Researcher: The target is a toxin-antitoxin system protein from Propionibacteriaceae: MRPDVLSSAVAAPFAVFDGHEAFPTLAAKAARLAFGVAEAQAFEDGNKRLALESALLFLEINGAVLDMSQDHAAHLIWSVATKDVSLDQLIIEFSSCITISTV

The starting design is a 65-residue minibinder: MNRLERVMARRLADEVPPADIRALGESLEAAPSLVEAVLRLARFQQAHRATDEGMYEAFRRRRNR

Predicted structure:
Amino acid sequence: MRPDVLSSAVAAPFAVFDGHEAFPTLAAKAARLAFGVAEAQAFEDGNKRLALESALLFLEINGAVLDMSQDHAAHLIWSVATKDVSLDQLIIEFSSCITISTV
Amino acid sequence: MNRLERVMARRLADEVPPADIRALGESLEAAPSLVEAVLRLARFQQAHRATDEGMYEAFRRRRNR
């Protein structure tokens, strides 16, 4: 296991440049988290699973839910790993499906 | 059952015993940071030999039921 690589991937969503958050919304942060974990390849297998699960965990901690079918979400993460979906596209997809769990 | 335990149960129920899901949920609730929570989740997935292929097939099976 490569915890330093994984830790860096998890920290990246919260980066601030020139006093501005690089990823200002929960959806953008969740997308960046999933993207970074999938690309970090800390393990021989399971990196895409961890990417999706980490993003969902982050959203739950912050009172949000990704309102997307699990099949769709899995395909998006797989498409990130194959370079068919960019980070910007992933942010758009997540942003379209974020629901706040306030009720 | 805590909120994180319920979320993990919905995703892992077919792959992991209920007692282990409960322990995971409690461990994630106790994590002092997101980094630590993700590391705990990663260790859990490795201990249960979770694979990328298994995730994809499990989601397809649920859709086809």
């Amino acid at each position: 296991m490569r915890p330093d690589v994984l830790s860096s991937a998890v920290a990246a969503p919260f980066a601030v440049f020139d006093g501005h958050e690089a990823f200002p919304t929960l959806a953008a942060k969740a997308a960046r988290l999933a993207f970074g974990v999938a690309e970090a390849q800390a393990f021989e297998d399971g990196n895409k699973r961890l990417a999706l699960e980490s993003a969902l965990l982050f959203l739950e901690i912050n009172g949000a839910v990704l309102d997307m079918s699990q099949d769709h979400a899995a395909h998006l993460i797989w498409s990130v790993a194959t370079k068919d979906v960019s980070l910007d596209q992933l942010i758009i997809e997540f942003s379209s499906c974020i629901t706040i769990s306030t009720v | 059952m805590n909120r994180l335990e319920r979320v993990m149960a919905r995703r892992l129920a077919d792959e992991v015993p209920p007692a282990d899901i409960r322990a995971l949920g409690e461990s994630l609730e106790a994590a002092p940071s997101l980094v630590e929570a993700v590391l705990r989740l990663a260790r859990f997935q490795q201990a249960h030999r979770a694979t990328d292929e298994g995730m994809y097939e499990a989601f397809r099976r649920r859709r086809n039921r």

How does it sit on the target?

Modeller: None of these binders has been made or tested, so all structures and binding effects are predictions. Binder helix 1 lies against target Leu56, Leu57 and Glu60, while helix 3 covers a nonpolar patch including target Leu6, Val10, Phe43 and Leu50. Helix 4 begins with Asp52, which hydrogen-bonds to the target backbone from Gly46 to Arg49, and runs on toward target Gln70, Asp71 and Ala74. This design is our first reference.

Researcher: Does the binder edit M55Q weaken the interaction?

Modeller: No, the predicted interaction is essentially unaffected. Met55, on binder helix 4, rests against target Lys48, Arg49 and Ala74. The more polar glutamine keeps only Arg49, which suggests the other contacts contribute little here.

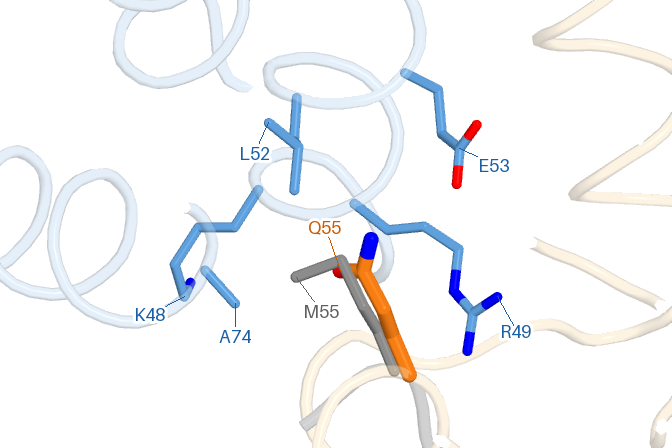
M55Q near target Lys48, Arg49 and Ala74, with the old side chain gray, the new one orange and target residues blue. In every panel, a dashed line is a polar contact in that particular model; the discussion ignores those that don't recur across predictions.

Researcher: I need a binder at least as good as the reference. Does M55W clear that bar?

Modeller: Yes, it is predicted to match it. Tryptophan keeps methionine's contacts and reaches target Leu52, but binder Thr51 loses its backbone hydrogen bond to target Arg49. The position appears tolerant, and Met55 stays.

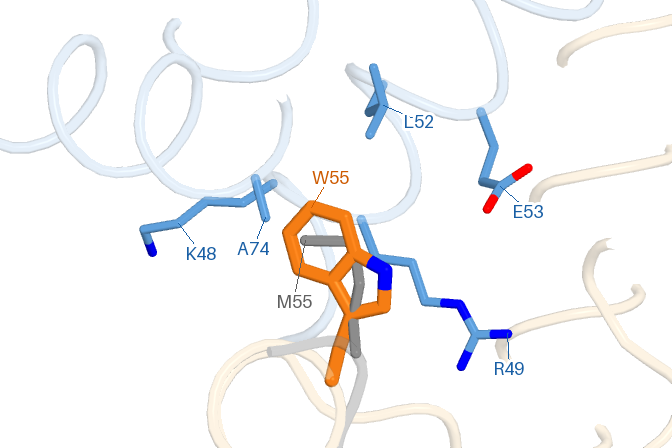
M55W beside target Lys48, Arg49, Leu52 and Ala74.

Researcher: Is the R63M mutant a better binder than the reference?

Modeller: No, they are modelled as on par. Arg63, on binder helix 4, forms a salt bridge with target Asp71, whereas methionine finds no lasting contact. The bridge may be worth little because water competes for both charges. Arg63 is retained.

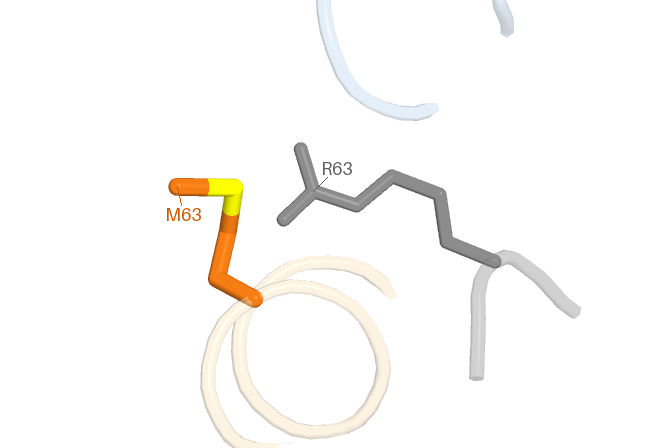
R63M, with the old binder laid onto the new pose and no target residue near enough to draw.

Researcher: What's the binding verdict on F59I?

Modeller: Favorable: stronger predicted binding, so this becomes the reference. On binder helix 4, phenylalanine touches target Gln70 and Ala74, while isoleucine touches Gln70 and Asp71. Binder Arg11 gains a hydrogen bond to target Gln70, and binder Arg3 and Tyr56 bond to the target backbone at Glu60 and Ala74, respectively. A more compact nonpolar side chain may let the binder settle closer.

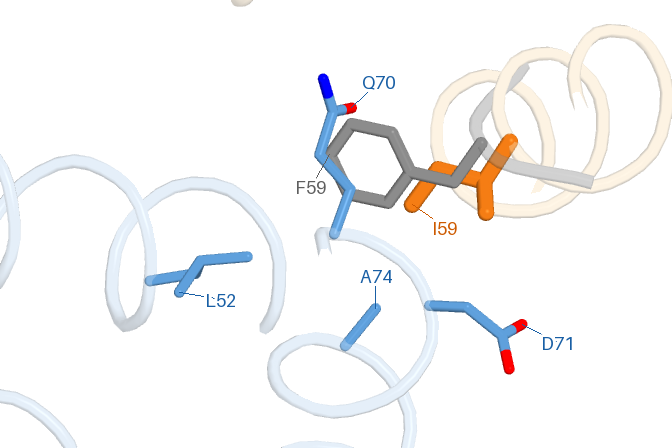
F59I among target Leu52, Gln70, Asp71 and Ala74.

Researcher: State whether A42F is favorable or unfavorable for binding.

Modeller: Neither; the prediction looks neutral. Ala42, on binder helix 3, meets target Phe43 and Leu50, and phenylalanine adds target Met1. However, binder Gln46 leaves target Phe43, and binder Asp52 loses its bond to the backbone of target Asn47. Gains and losses may cancel, and Ala42 stays.

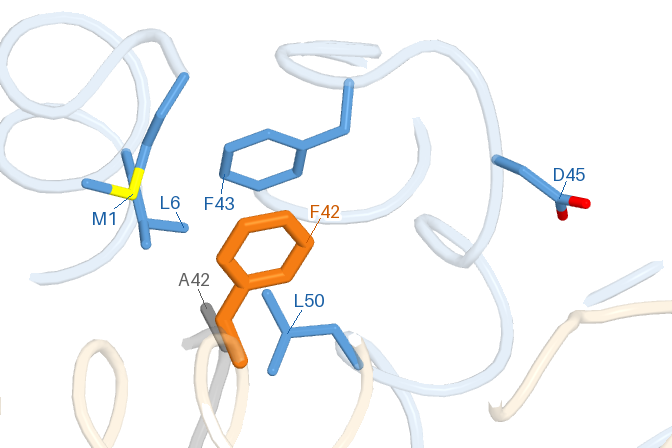
A42F near target Met1, Phe43 and Leu50.

Researcher: Does D52E weaken the interaction?

Modeller: Yes, it greatly weakens the predicted interaction. Binder Asp52 hydrogen-bonds to the backbone of target Gly46, Asn47, Lys48 and Arg49, and pairs with the charge of Lys48. Glutamate merely grazes Arg49, and binder Gln45 and Ala50 lose their hold on that residue. Since the charge is unchanged, the likely cause is geometry: an extra methylene puts the carboxylate out of register with the backbone.

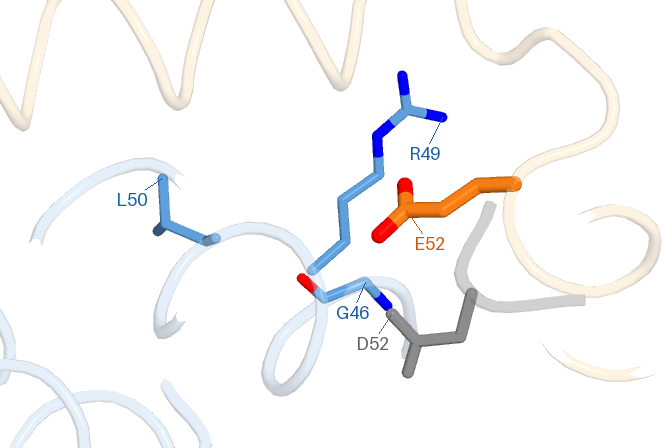
D52E near target Gly46, Arg49 and Leu50, with the old binder laid onto the new pose.

Researcher: Is L28F/A42V at least as good as the reference?

Modeller: No, it is predicted to fall far short. In the reference, Leu28 on binder helix 2 touches target Leu57, and binder Ala42 meets target Phe43 and Leu50. The mutant cannot be placed reliably, so its contacts are unknown. Crowding is conceivable, but position 42 tolerates phenylalanine, and neither edit can be blamed alone.

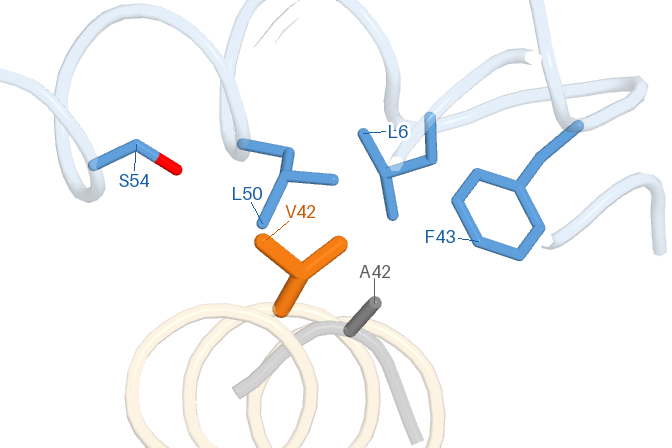
A42V near target Phe43 and Leu50, with the mutant laid onto the earlier design's pose.

Researcher: Is the I59R version a better binder than the reference?

Modeller: No, it is expected to be a poorer one. Arginine gives up isoleucine's packing against target Gln70 and Asp71 and makes no stable salt bridge in return. Binder Tyr56 also loses target Ala74, and binder Arg62 its hydrogen bond to target Gln70. Compact packing seems more useful here than a long, flexible, charged side chain.

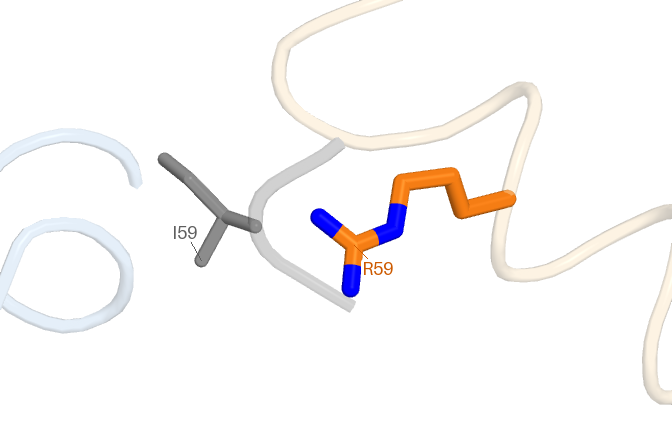
I59R, with the old binder laid onto the new pose and no target residue within drawing range.

Researcher: What's the verdict on L41F?

Modeller: Unfavorable: weaker computed binding. Both side chains, on binder helix 3, contact target Leu50 and Glu53. The losses lie elsewhere: binder Arg3 and Leu4 stop packing against target Glu60, and binder Arg11 no longer bonds to target Gln70. The ring may fit less well than leucine and nudge helix 1 aside.

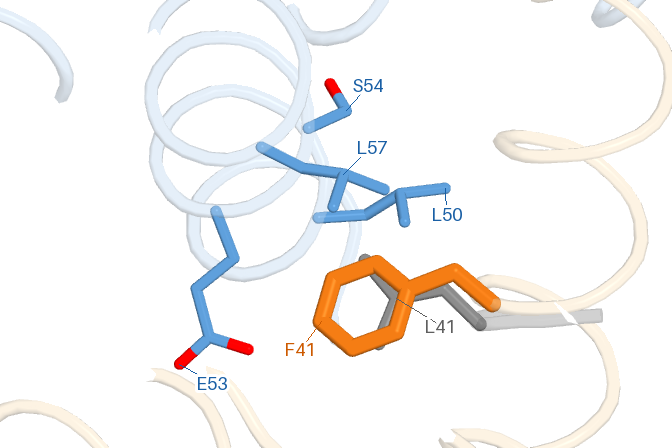
L41F beside target Leu50, Glu53, Ser54 and Leu57.

Researcher: Is L39M favorable or unfavorable?

Modeller: Neither; it is modelled as neutral. On binder helix 3, methionine covers target Pro3 and Leu6 just as leucine does, in keeping with their similar size and nonpolar character. Binder Arg3 loses its bond to the backbone of target Glu60 at no evident cost. The reference is unchanged.

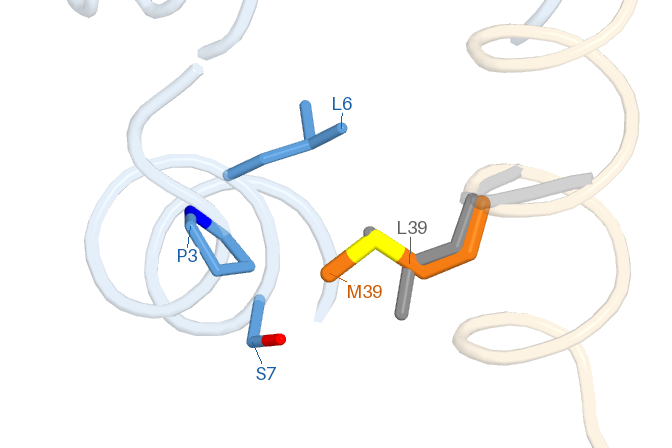
L39M near target Pro3, Leu6 and Ser7.

Researcher: Does L41I/I59T weaken the interaction?

Modeller: Yes, predicted binding weakens. Binder Ile41 keeps target Leu50 and Glu53 and adds Leu57, which binder Leu28 now loses. Binder Thr59 keeps target Asp71 but not Gln70, and binder Tyr56 parts from target Ala74. Some new packing appears elsewhere without making up the difference. Altered branching at 41 or a smaller, polar residue at 59 could be responsible.

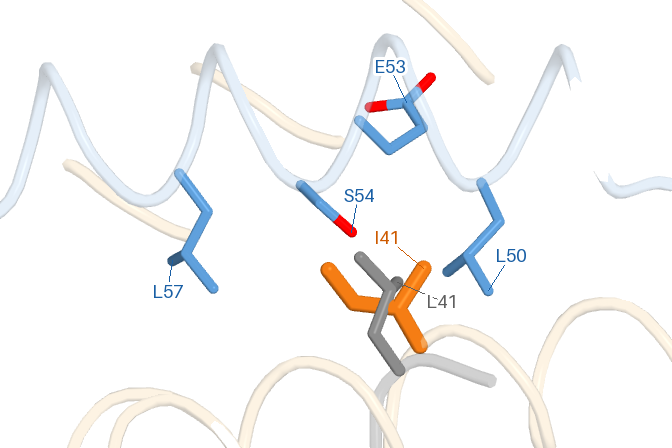
L41I beside target Leu50, Glu53 and Leu57.

Researcher: Does L4F clear the bar set by the reference?

Modeller: Yes, it is predicted to surpass it, and joins F59I in the reference. Leu4, on binder helix 1, lies against target Leu57 and Glu60. Phenylalanine keeps both and extends to target Ile61. Covering more nonpolar surface plausibly outweighs losing binder Arg3's salt bridge to target Glu60 and binder Leu39's contact with target Leu6.

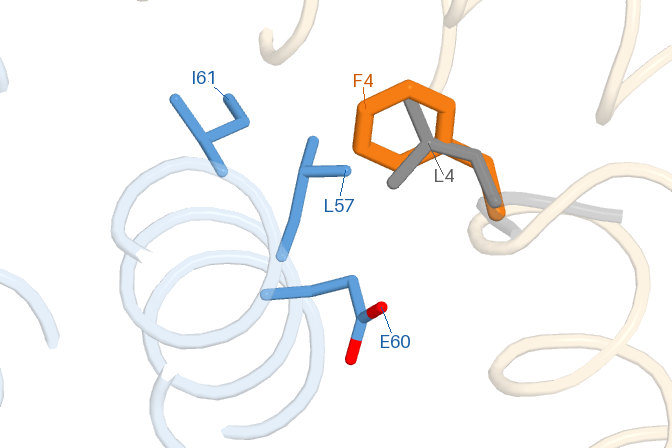
L4F against target Leu57, Glu60 and Ile61.

Researcher: Is the A50L mutant a better binder than this reference?

Modeller: Yes, it is modelled as the better binder, and the edit is carried forward. In the loop before binder helix 4, both alanine and leucine touch target Arg49. Leucine may cover more of that arginine's hydrocarbon stem, and binder Met55 also picks up contact with target Lys48.

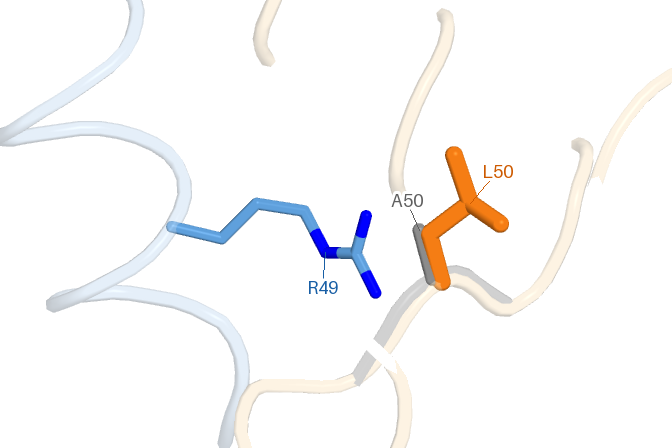
A50L next to target Arg49.

Researcher: What's the binding verdict on Y56F?

Modeller: Indifferent: no real predicted change. Tyr56, on binder helix 4, contacts target Lys48, Ala74 and Trp78 and hydrogen-bonds to the Ala74 backbone. Phenylalanine loses that bond and Lys48 but still leans on Ala74 and Trp78, suggesting the ring matters more than the hydroxyl. Tyr56 stays.

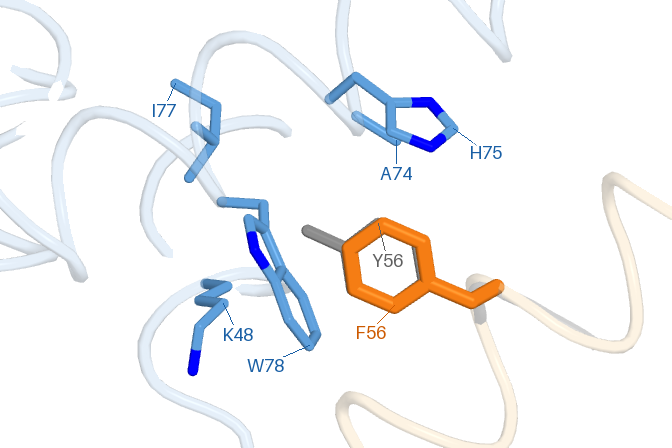
Y56F among target Lys48, Ala74 and Trp78.

Researcher: State whether L41E/D52K is favorable or unfavorable.

Modeller: Strongly unfavorable in the prediction, with no dependable bound arrangement. Binder position 41 brings a negative charge to where leucine met target Leu50 and Glu53. Binder position 52 turns positive where aspartate held the target backbone and Lys48. Both could cause repulsion, though their effects cannot be separated.

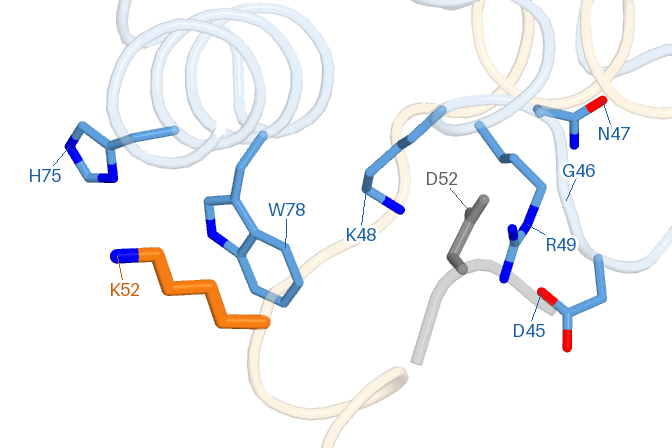
D52K near target Asp45 through Arg49, with the mutant laid onto the earlier design's pose.

Researcher: Does V7L/L39H weaken the interaction?

Modeller: No, the modelled interaction tightens, and both edits enter the reference. On binder helix 1, Leu7 keeps valine's contact with target Glu60 and adds Leu56. Binder position 39 trades target Pro3 for Leu6 and a hydrogen bond to Ser7, while binder Gln46 gains a bond to the backbone of target Asp45. Longer nonpolar reach and new polar contacts could each help, but neither edit is isolated.

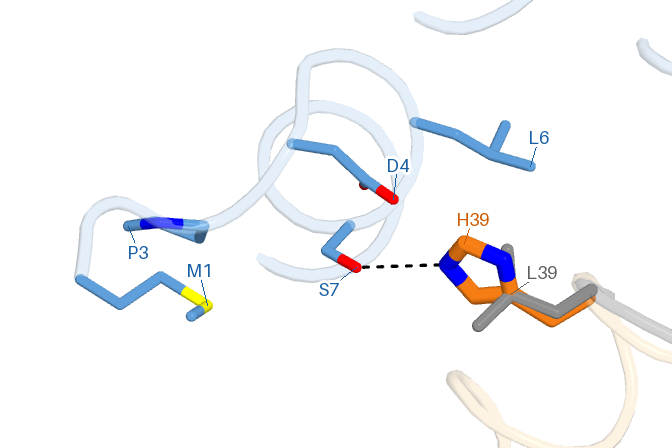
L39H near target Pro3, Leu6 and Ser7.

Researcher: Does Q45M at least match that reference?

Modeller: No, its predicted binding falls short. Gln45, on binder helix 3, touches target Arg49 and Leu50, and methionine adds Glu53. Yet binder Arg11 loses target Leu52, and binder Met55 and Tyr56 lose target Lys48. A polar amide may suit these charged surroundings better, though the local contacts alone do not explain the drop.

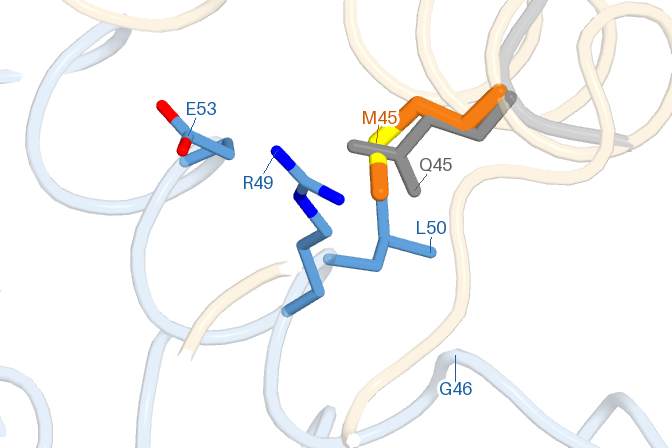
Q45M beside target Arg49, Leu50 and Glu53.

Researcher: Which design ranks best overall?

Modeller: The L4F/V7L/L39H/A50L/F59I mutant, which has a confidently modelled interface and is predicted to bind far better than the start: MNRFERLMARRLADEVPPADIRALGESLEAAPSLVEAVHRLARFQQAHRLTDEGMYEAIRRRRNR

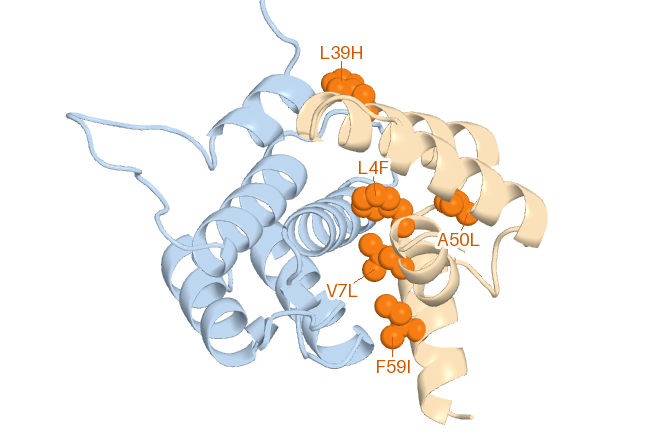
The final complex, with the target pale blue, the binder pale orange and side chains that differ from the start as orange spheres.

Researcher: What does this target want from a binder?

Modeller: The predictions favor aspartate at binder position 52, fitted to the target backbone around Lys48, where even glutamate is very costly. They favor nonpolar side chains sized to each site: phenylalanine at 4 reaching target Ile61, leucine at 50 against target Arg49, and compact isoleucine at 59 beside target Gln70 and Asp71. Binder Leu7 and His39 are favored as a pair, facing target Leu56 and Ser7, and binder Leu41 and Gln45 are best kept.

Binder positions 55 and 63 tolerate the substitutions tried, as do 42 and 56 with phenylalanine, but without predicted gain. The predictions argue against arginine at 59, phenylalanine at 41 and methionine at 45, and against the combinations L41I/I59T and, most strongly, L28F/A42V and L41E/D52K. Any added contact needs weighing against what the rest of the interface gives up.